The target is an ASCH domain-containing protein from Actinomycetes: MLTSRTWELVRARGSRLDISDRLVRRNGRDAVVVYRWEIAPRWEEEHHIEIAIAQVDATGLVLVRSELLSCWPYRYEELEVELHRVGLRTEVSTFDLEAENYMVVASKV

The starting design is a 75-residue minibinder: NDEEELAEEMFEGMKRQFMKQLPHLSDEQKKQAEEIIDDVYEEFKKNKKKKPKFRKVWLRIVARLVKKFGSVVVF

Folding the sequences together gives this model.
């Protein structure tokens, strides 16, 4: 079973900021998680997501940690081609352009 | 050279990111996953006529891990 992000949808939304809708506890303080998506113009280019933690204090939000991650988006059909290439076939797929994630169940041929 | 060194650094970053997505695996299974990841990259490097396309390396790794372990979560 494979769970994947729907990159067609993520790319269509474009570069943006997402902020966690709940506070988390970190080192005895409330914090939020910030996601900064950097969408490249072309599929073939490296994309990025910055994941940052900001703690709440008396002066406001203070950035305490960030990590920039590389992402390599793929179309659903590209995933199916690669699964076939390694000798698997798709038995079930929940791929949907309107869903943020999908699941694939593949089995050996 | 500087281009080759950069590519190796990018691959090591990709490998670290993949391993973070596999915390449920045993230590032995993690070793097997690392071997698969390294094998895919080495196959791409043997085709020295072309710069490695990390998008294709990533996707090939995903497919091989699904075949080996049957279950993978990918960001």
């Amino acid at each position: 079973m494979l769970t994947s992000r729907t990159w067609e949808l993520v790319r269509a939304r474009g570069s943006r900021l997402d902020i966690s809708d709940r506070l988390v506890r970190r080192n005895g303080r409330d914090a939020v998680v910030v996601y900064r998506w950097e969408i490249a113009p072309r599929w073939e280019e490296e994309h990025h997501i910055e994941i940052a933690i900001a703690q709440v204090d008396a002066t406001g939000l203070v950035l305490v940690r960030s990590e920039l991650l590389s992402c390599w988006p793929y179309r659903y059909e590209e995933l199916e081609v690669e699964l076939h290439r390694v000798g698997l076939r798709t038995e079930v797929s929940t791929f949907d352009l309107e869903a943020e994630n999908y699941m694939v169940v593949a089995s050996k041929v | 050279n500087d281009e080759e060194e950069l590519a190796e650094e990018m691959f090591e970053g990709m490998k670290r990111q993949f391993m973070k997505q596999l915390p449920h695996l045993s230590d032995e299974q993690k070793k097997q996953a690392e071997e698969i990841i390294d094998d895919v990259y080495e196959e791409f490097k043997k085709n020295k006529k072309k710069k490695p396309k990390f998008r294709k390396v990533w996707l090939r790794i995903v497919a091989r891990l699904v075949k080996k372990f049957g279950s993978v979560v990918v960001f």

The binder's third helix lies across target Trp72 and Tyr74 and along a target helix bearing Glu78, Leu79, Glu82, Leu83 and Val86. Its first helix meets the stretch leading to target Trp72, and its C-terminal strand pairs with target Met1 to Thr3. All structures and outcomes here are computed predictions, untested by experiment. Each mutant is built on, and compared with, the best design so far, called the incumbent.

Binder Phe54 rests on target Trp72, and binder Phe75 grazes target Arg5 and Trp7. What do F54Y and F75Y do?

Prediction: The mutant scores below the incumbent and is dropped. Binder Tyr54 keeps the ring contact, and binder Tyr75 adds a backbone hydrogen bond to target Trp7. These contacts do not explain the decline.

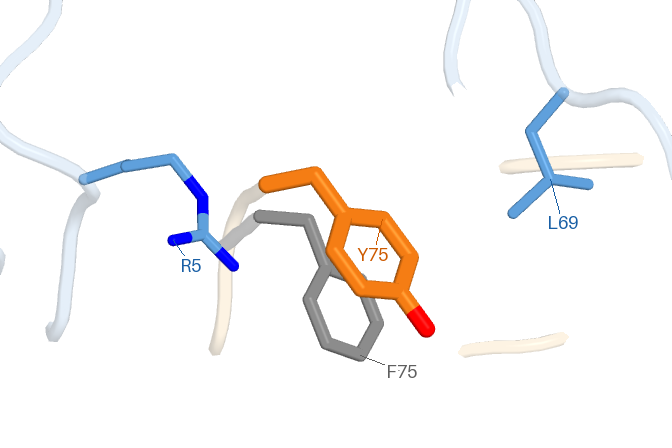
F75Y is shown near target Arg5 and Leu69, with the old side chain gray, the new one orange and target residues blue. These views use one predicted model apiece and draw its polar contacts as dashes; the text goes by what most predictions agree on, which may be fewer bonds.

Binder Ser71 brushes target Met1, while binder Val72 pairs with the backbone of target Met1 and Thr3 and touches target Leu2. How do S71L and V72T fare?

Prediction: The pair is predicted to be neutral, so the incumbent stays. Binder Leu71 settles against target Met1, but binder Thr72 and Val74 lose their strand pairing. The new packing may offset that loss.

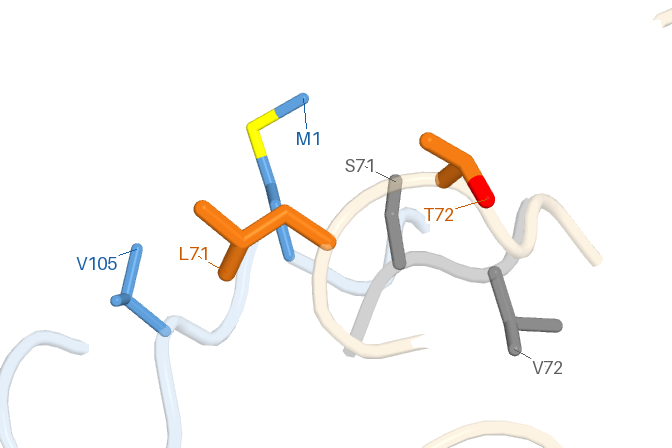
V72T and S71L appear with target Met1 and Val105, the old binder overlaid on the new pose.

Binder Phe54 contacts target Trp72, and binder Ala63, in the same helix, nestles among target Glu82, Leu83 and Val86. What follows from F54R with A63E?

Prediction: Binding is predicted to weaken greatly, and the mutant is discarded. The binder can no longer be placed reliably. One plausible cause is that glutamate brings bulk and negative charge into a tight space beside target Glu82.

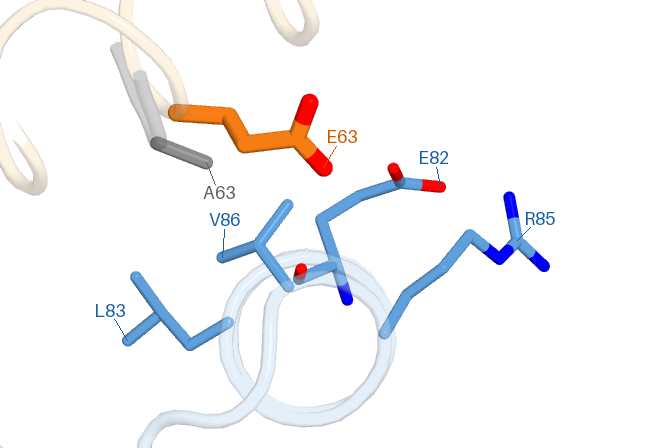
A63E is shown among target Glu82, Leu83, Arg85 and Val86.

In the paired strand, binder Val72 leans on target Leu2, while binder Phe75 beyond it hardly reaches target Arg5 and Trp7. What about V72L with F75N?

Prediction: This mutant scores above the incumbent and replaces it. Both new residues keep the old contacts, while binder Val66 leaves target Leu88 and binder Val74 leaves target Tyr74. The gain has no obvious source, though leucine may fit more snugly and asparagine may suit an exposed chain end.

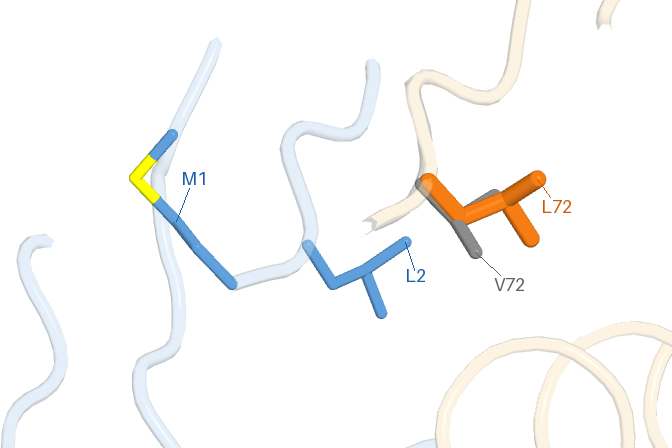
V72L is shown beside target Met1 and Leu2.

Midway along the third helix, binder Leu59 touches target Tyr74, Glu78, Leu79 and Glu82, and binder Val62 touches target Leu2. What is the effect of L59A and V62I?

Prediction: Modelled binding is about unchanged, and neither substitution is kept. Binder Ala59 scarcely reaches the old partners, but binder Ile62 extends to target Tyr74 and Leu79, perhaps filling some of the vacated space.

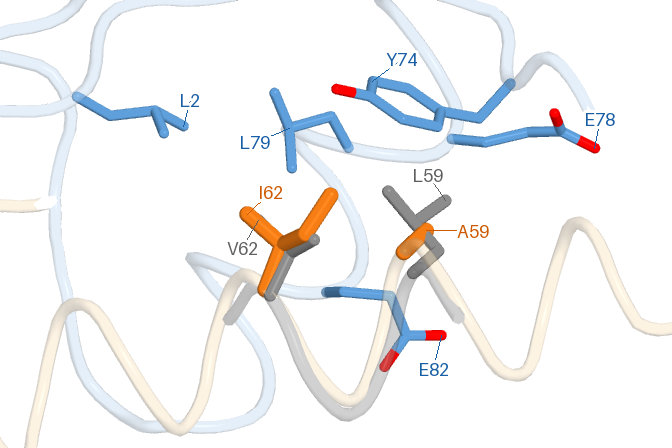
L59A and V62I are shown with target Leu2, Tyr74, Glu78, Leu79 and Glu82.

On that helix, binder Arg60 forms a salt bridge with target Glu82 and lies against the like-charged target Arg85. Binder Ala63 meets target Glu82, Leu83 and Val86. How do R60K and A63L compare?

Prediction: They are predicted to be strongly deleterious and are rejected. Binder Lys60 touches target Glu82 without the bridge. Binder Leu63 reaches target Leu79, but binder Lys67 and Leu72 lose packing, suggesting that a larger residue at 63 props the helix away.

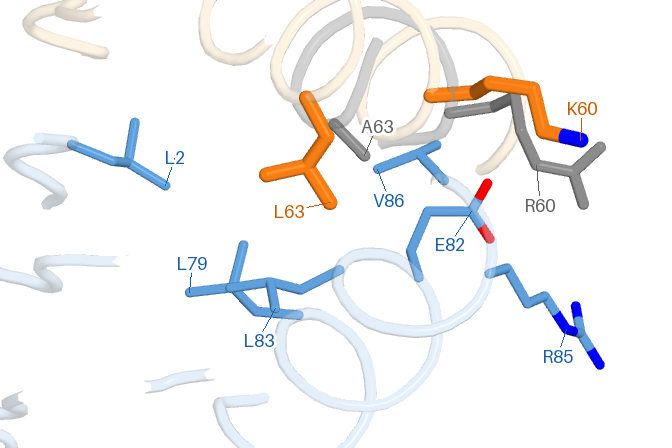
A63L and R60K are shown with target Leu2, Leu79, Glu82, Leu83, Arg85 and Val86.

Binder Met10, in the first helix, only skims target Glu46, and binder Val73, in the strand, rests on target Thr3. What happens with M10K and V73S?

Prediction: The pair is predicted to strengthen binding and is carried forward. Binder Lys10 forms a salt bridge with target Glu46, while binder Ser73 makes little contact. Matching the charge of the target's acidic loop is the likely benefit, although neither substitution is tested alone.

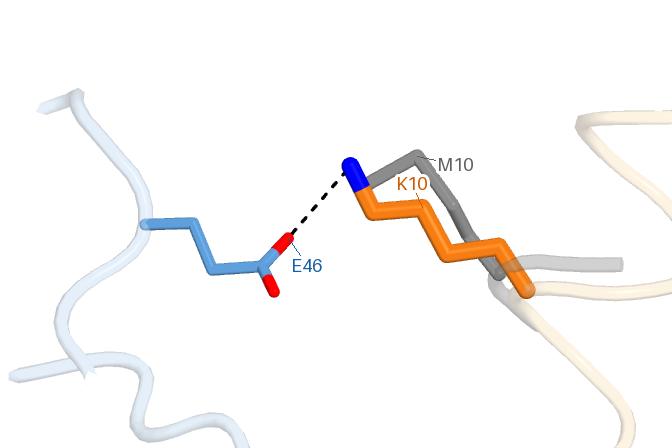
M10K is shown with target Glu46.

Binder Phe54 lies on target Trp72, and binder Arg60 pairs with target Glu82 beside target Arg85. What do F54R and R60Q bring?

Prediction: The mutant scores below the incumbent, which stands. Binder Arg54 stays on the ring and takes target Glu46 from binder Lys10, while binder Gln60 hardly engages target Glu82. One salt bridge is merely traded and the other lost, which may explain the cost.

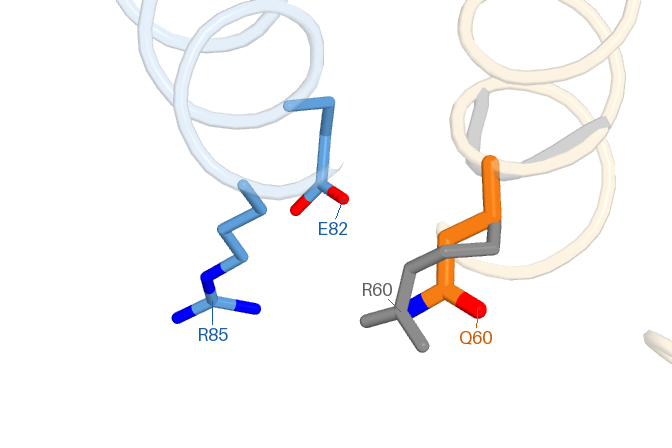
R60Q is shown with target Glu82 and Arg85.

Binder Gln17, in the first helix, touches target Leu69 and hydrogen-bonds to the backbone of target Ser70. Binder Asn75 grazes target Arg5 and Trp7. How do Q17K and N75Q perform?

Prediction: They score level with the incumbent and are left behind. Binder Lys17 contacts target Ser70 and Trp72 and replaces binder Lys10 as the partner of target Glu46, apparently an even exchange. Binder Gln75 remains peripheral.

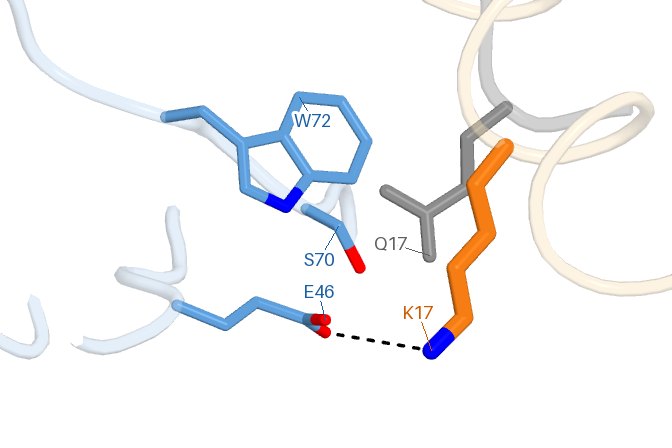
Q17K appears with target Glu46, Ser70 and Trp72, the old binder overlaid on the new pose.

Binder Trp58, in the third helix, lies against target Trp72 and Tyr74, and binder Ser71 brushes target Met1. What results from W58K and S71T?

Prediction: The effect is predicted to be neutral, and the incumbent remains. Binder Lys58 touches the same rings, so its long aliphatic stem may stand in for tryptophan. Binder Thr71 is as marginal as the serine.

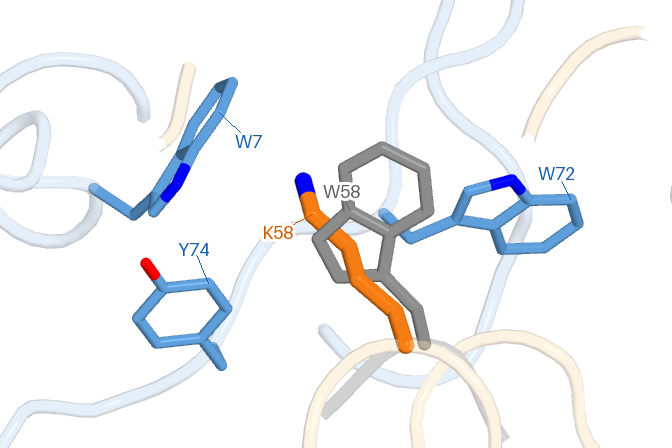
W58K is shown with target Trp7, Trp72 and Tyr74.

Binder Gln17 hydrogen-bonds to the backbone of target Ser70. Late in the third helix, binder Lys67 does likewise with target Val86, and lies against it and target Leu88. What do Q17F and K67I do?

Prediction: The mutant scores far below the incumbent and is dropped. Binder Phe17 contacts target Leu69 and Cys71, and binder Ile67 keeps the packing, but the hydrogen bonds vanish. Binder Ala63 and Val66 also leave target Leu83, hinting that the helix is unseated.

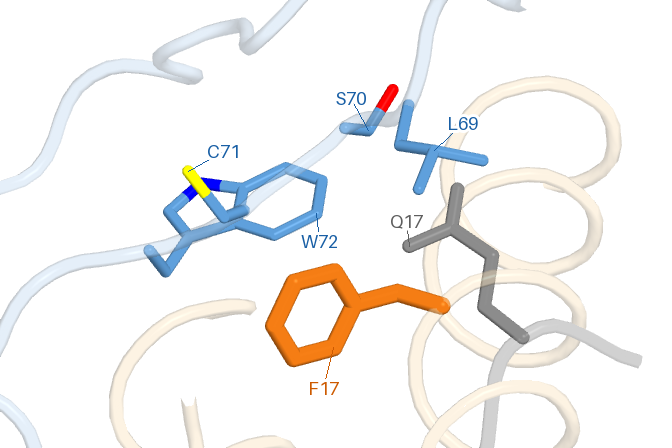
Q17F is shown with target Leu69, Ser70, Cys71 and Trp72.

Binder Lys10 pairs with target Glu46, while binder Ser73 sits loosely by target Thr3. What about K10M with S73F?

Prediction: Binding is predicted to weaken, so the incumbent holds. Binder Phe73 covers target Met1 and Thr3, but binder Met10 cannot form the salt bridge. The added packing seems not to repay the lost charge pairing.

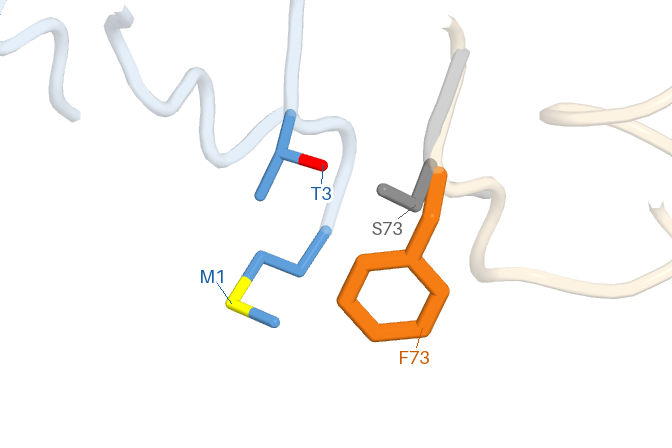
S73F is shown with target Met1 and Thr3.

Binder Trp58 spans target Trp72 and Tyr74, and binder Arg60 bridges to target Glu82. How do W58L and R60Y fare?

Prediction: They are predicted to be highly deleterious and are not kept. Binder Leu58 reaches only target Trp72, and binder Tyr60 lies on target Arg85 and Val86. Reduced cover of target Tyr74 and lost salt bridges to target Glu82 and Glu46 may all contribute.

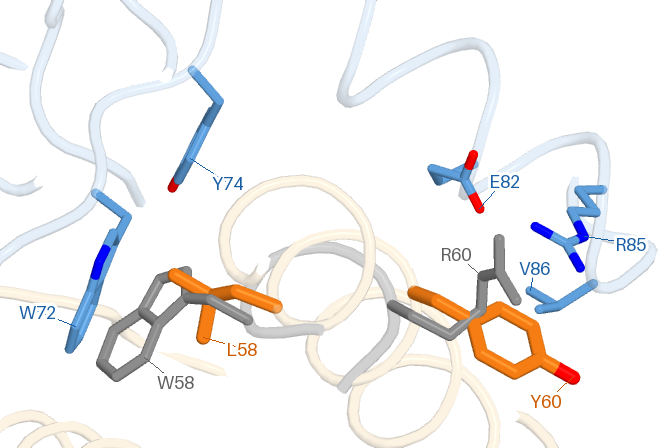
R60Y and W58L are shown with target Trp72, Tyr74, Glu82, Arg85 and Val86.

Binder Gln17 engages target Leu69 and Ser70, and binder Arg60 engages target Glu82 and Arg85. What follows from Q17I and R60I?

Prediction: The mutant roughly ties with the incumbent, which stays. Binder Ile17 rests on target Ser70 and Trp72, perhaps making up for the hydrogen bond. Binder Ile60 contributes little, but binder Lys56 takes over the salt bridge to target Glu82, probably making the arginine dispensable.

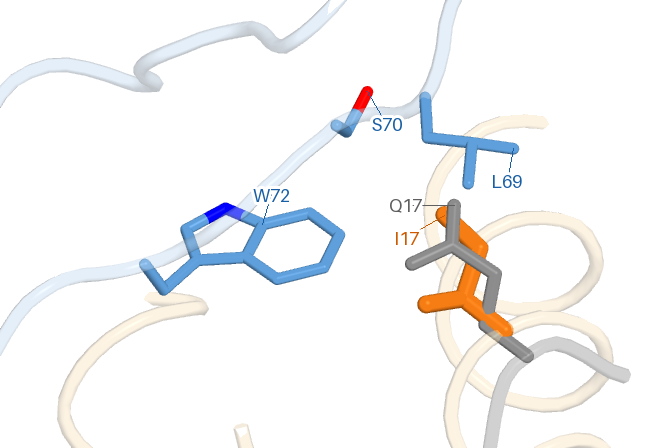
Q17I is shown with target Leu69, Ser70 and Trp72.

Binder Lys20, in the first helix, forms a salt bridge with target Glu67, and binder Lys67 hydrogen-bonds to target Val86 beside target Leu88. What is the effect of K20Y and K67A?

Prediction: Computed binding hardly changes, and the incumbent is retained. Binder Tyr20 finds no lasting partner, while binder Ala67 still touches target Val86 and Leu88. Neither lysine's polar contact appears essential.

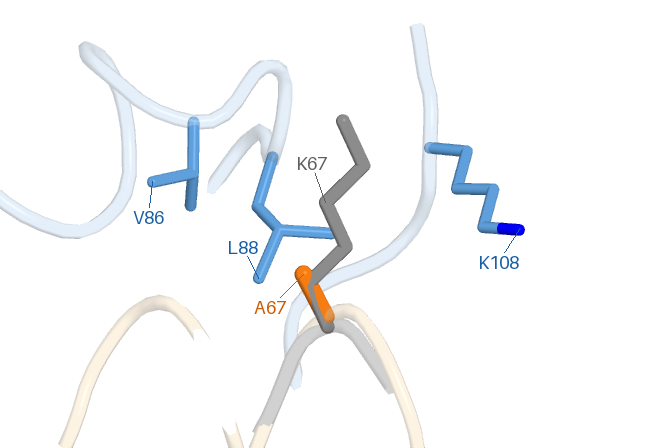
K67A is shown with target Val86, Leu88 and Lys108.

Early in the third helix, binder Arg55 touches target Trp43 and Trp72, hydrogen-bonds to the backbone of target Trp43 and Pro73, and bridges to target Glu78 near target Arg75. Binder Arg60 pairs with target Glu82 beside target Arg85. What do R55P and R60L bring?

Prediction: The pair is predicted to be beneficial and gives the new incumbent. Binder Pro55 fits against target Glu44, Trp72 and Pro73, while binder Leu60 touches target Glu82 and binder Lys56 supplies the salt bridge. Proline is often comfortable in a helix's first turn, and removing arginines near the target's own may ease repulsion. The substitutions' shares cannot be separated.

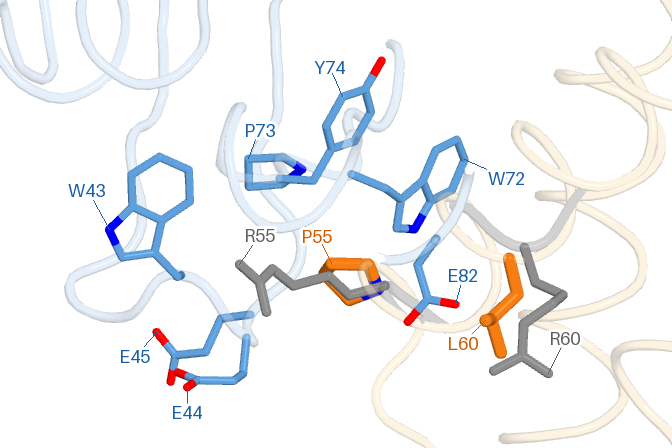
R55P and R60L are shown with target residues including Trp43, Glu44, Trp72, Pro73 and Glu82.

In the first helix, binder Met14 and Gln17 now both touch target Trp72, and the glutamine hydrogen-bonds to target Ser70. How do M14F and Q17M perform?

Prediction: They are predicted to weaken binding sharply and are rejected. Both new residues contact target Trp72, and binder Met17 also meets target Leu69 and Ser70, without the hydrogen bond. Other mutants tolerate losing that bond, so crowding by binder Phe14 is a plausible but unproven cause.

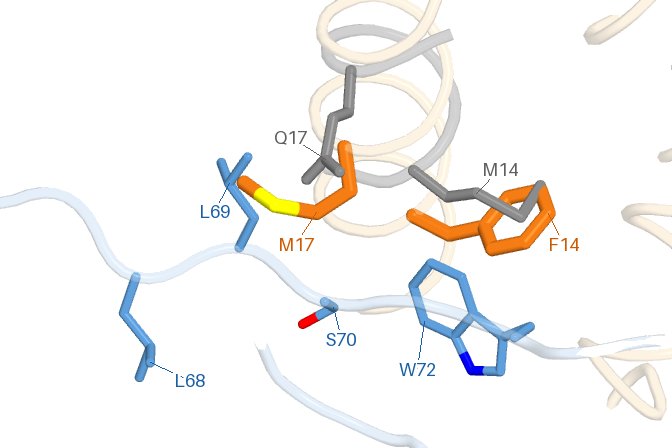
Q17M and M14F are shown with target Leu68, Leu69, Ser70 and Trp72.

The best design carries M10K, R55P, R60L, V72L, V73S and F75N, and scores far above the start, with a confidently predicted interface. Its sequence is: NDEEELAEEKFEGMKRQFMKQLPHLSDEQKKQAEEIIDDVYEEFKKNKKKKPKFPKVWLLIVARLVKKFGSLSVN

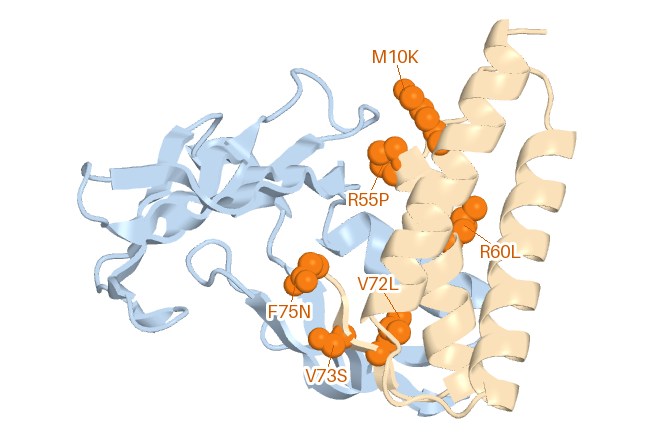
The final complex is shown with the target pale blue, the binder pale orange and side chains that differ from the start as orange spheres.

The predictions favor a largely nonpolar helix face, with binder Leu59, Val62, Ala63 and Val66 covering target Leu2, Tyr74, Leu79, Leu83 and Val86. Around target Trp72 they favor binder Met14, Gln17 and Pro55, plus a side chain at 58 long enough to reach target Tyr74. In the binder's paired strand they favor leucine at 72 and serine at 73, with a polar residue at 75.

They also favor a positive partner for target Glu82, from binder position 56 or 60. Lysine at binder position 10 appears useful near target Glu46, although that bridge is not among the final design's contacts. Binder positions 20 and 71 seem permissive.

The clearest thing to avoid is enlarging binder Ala63, since both mutants that do so score far lower. Aromatic residues at binder positions 14, 17 and 60, leucine at 58, isoleucine at 67 and replacements for binder Phe54 also warrant caution, though each is seen only alongside another substitution.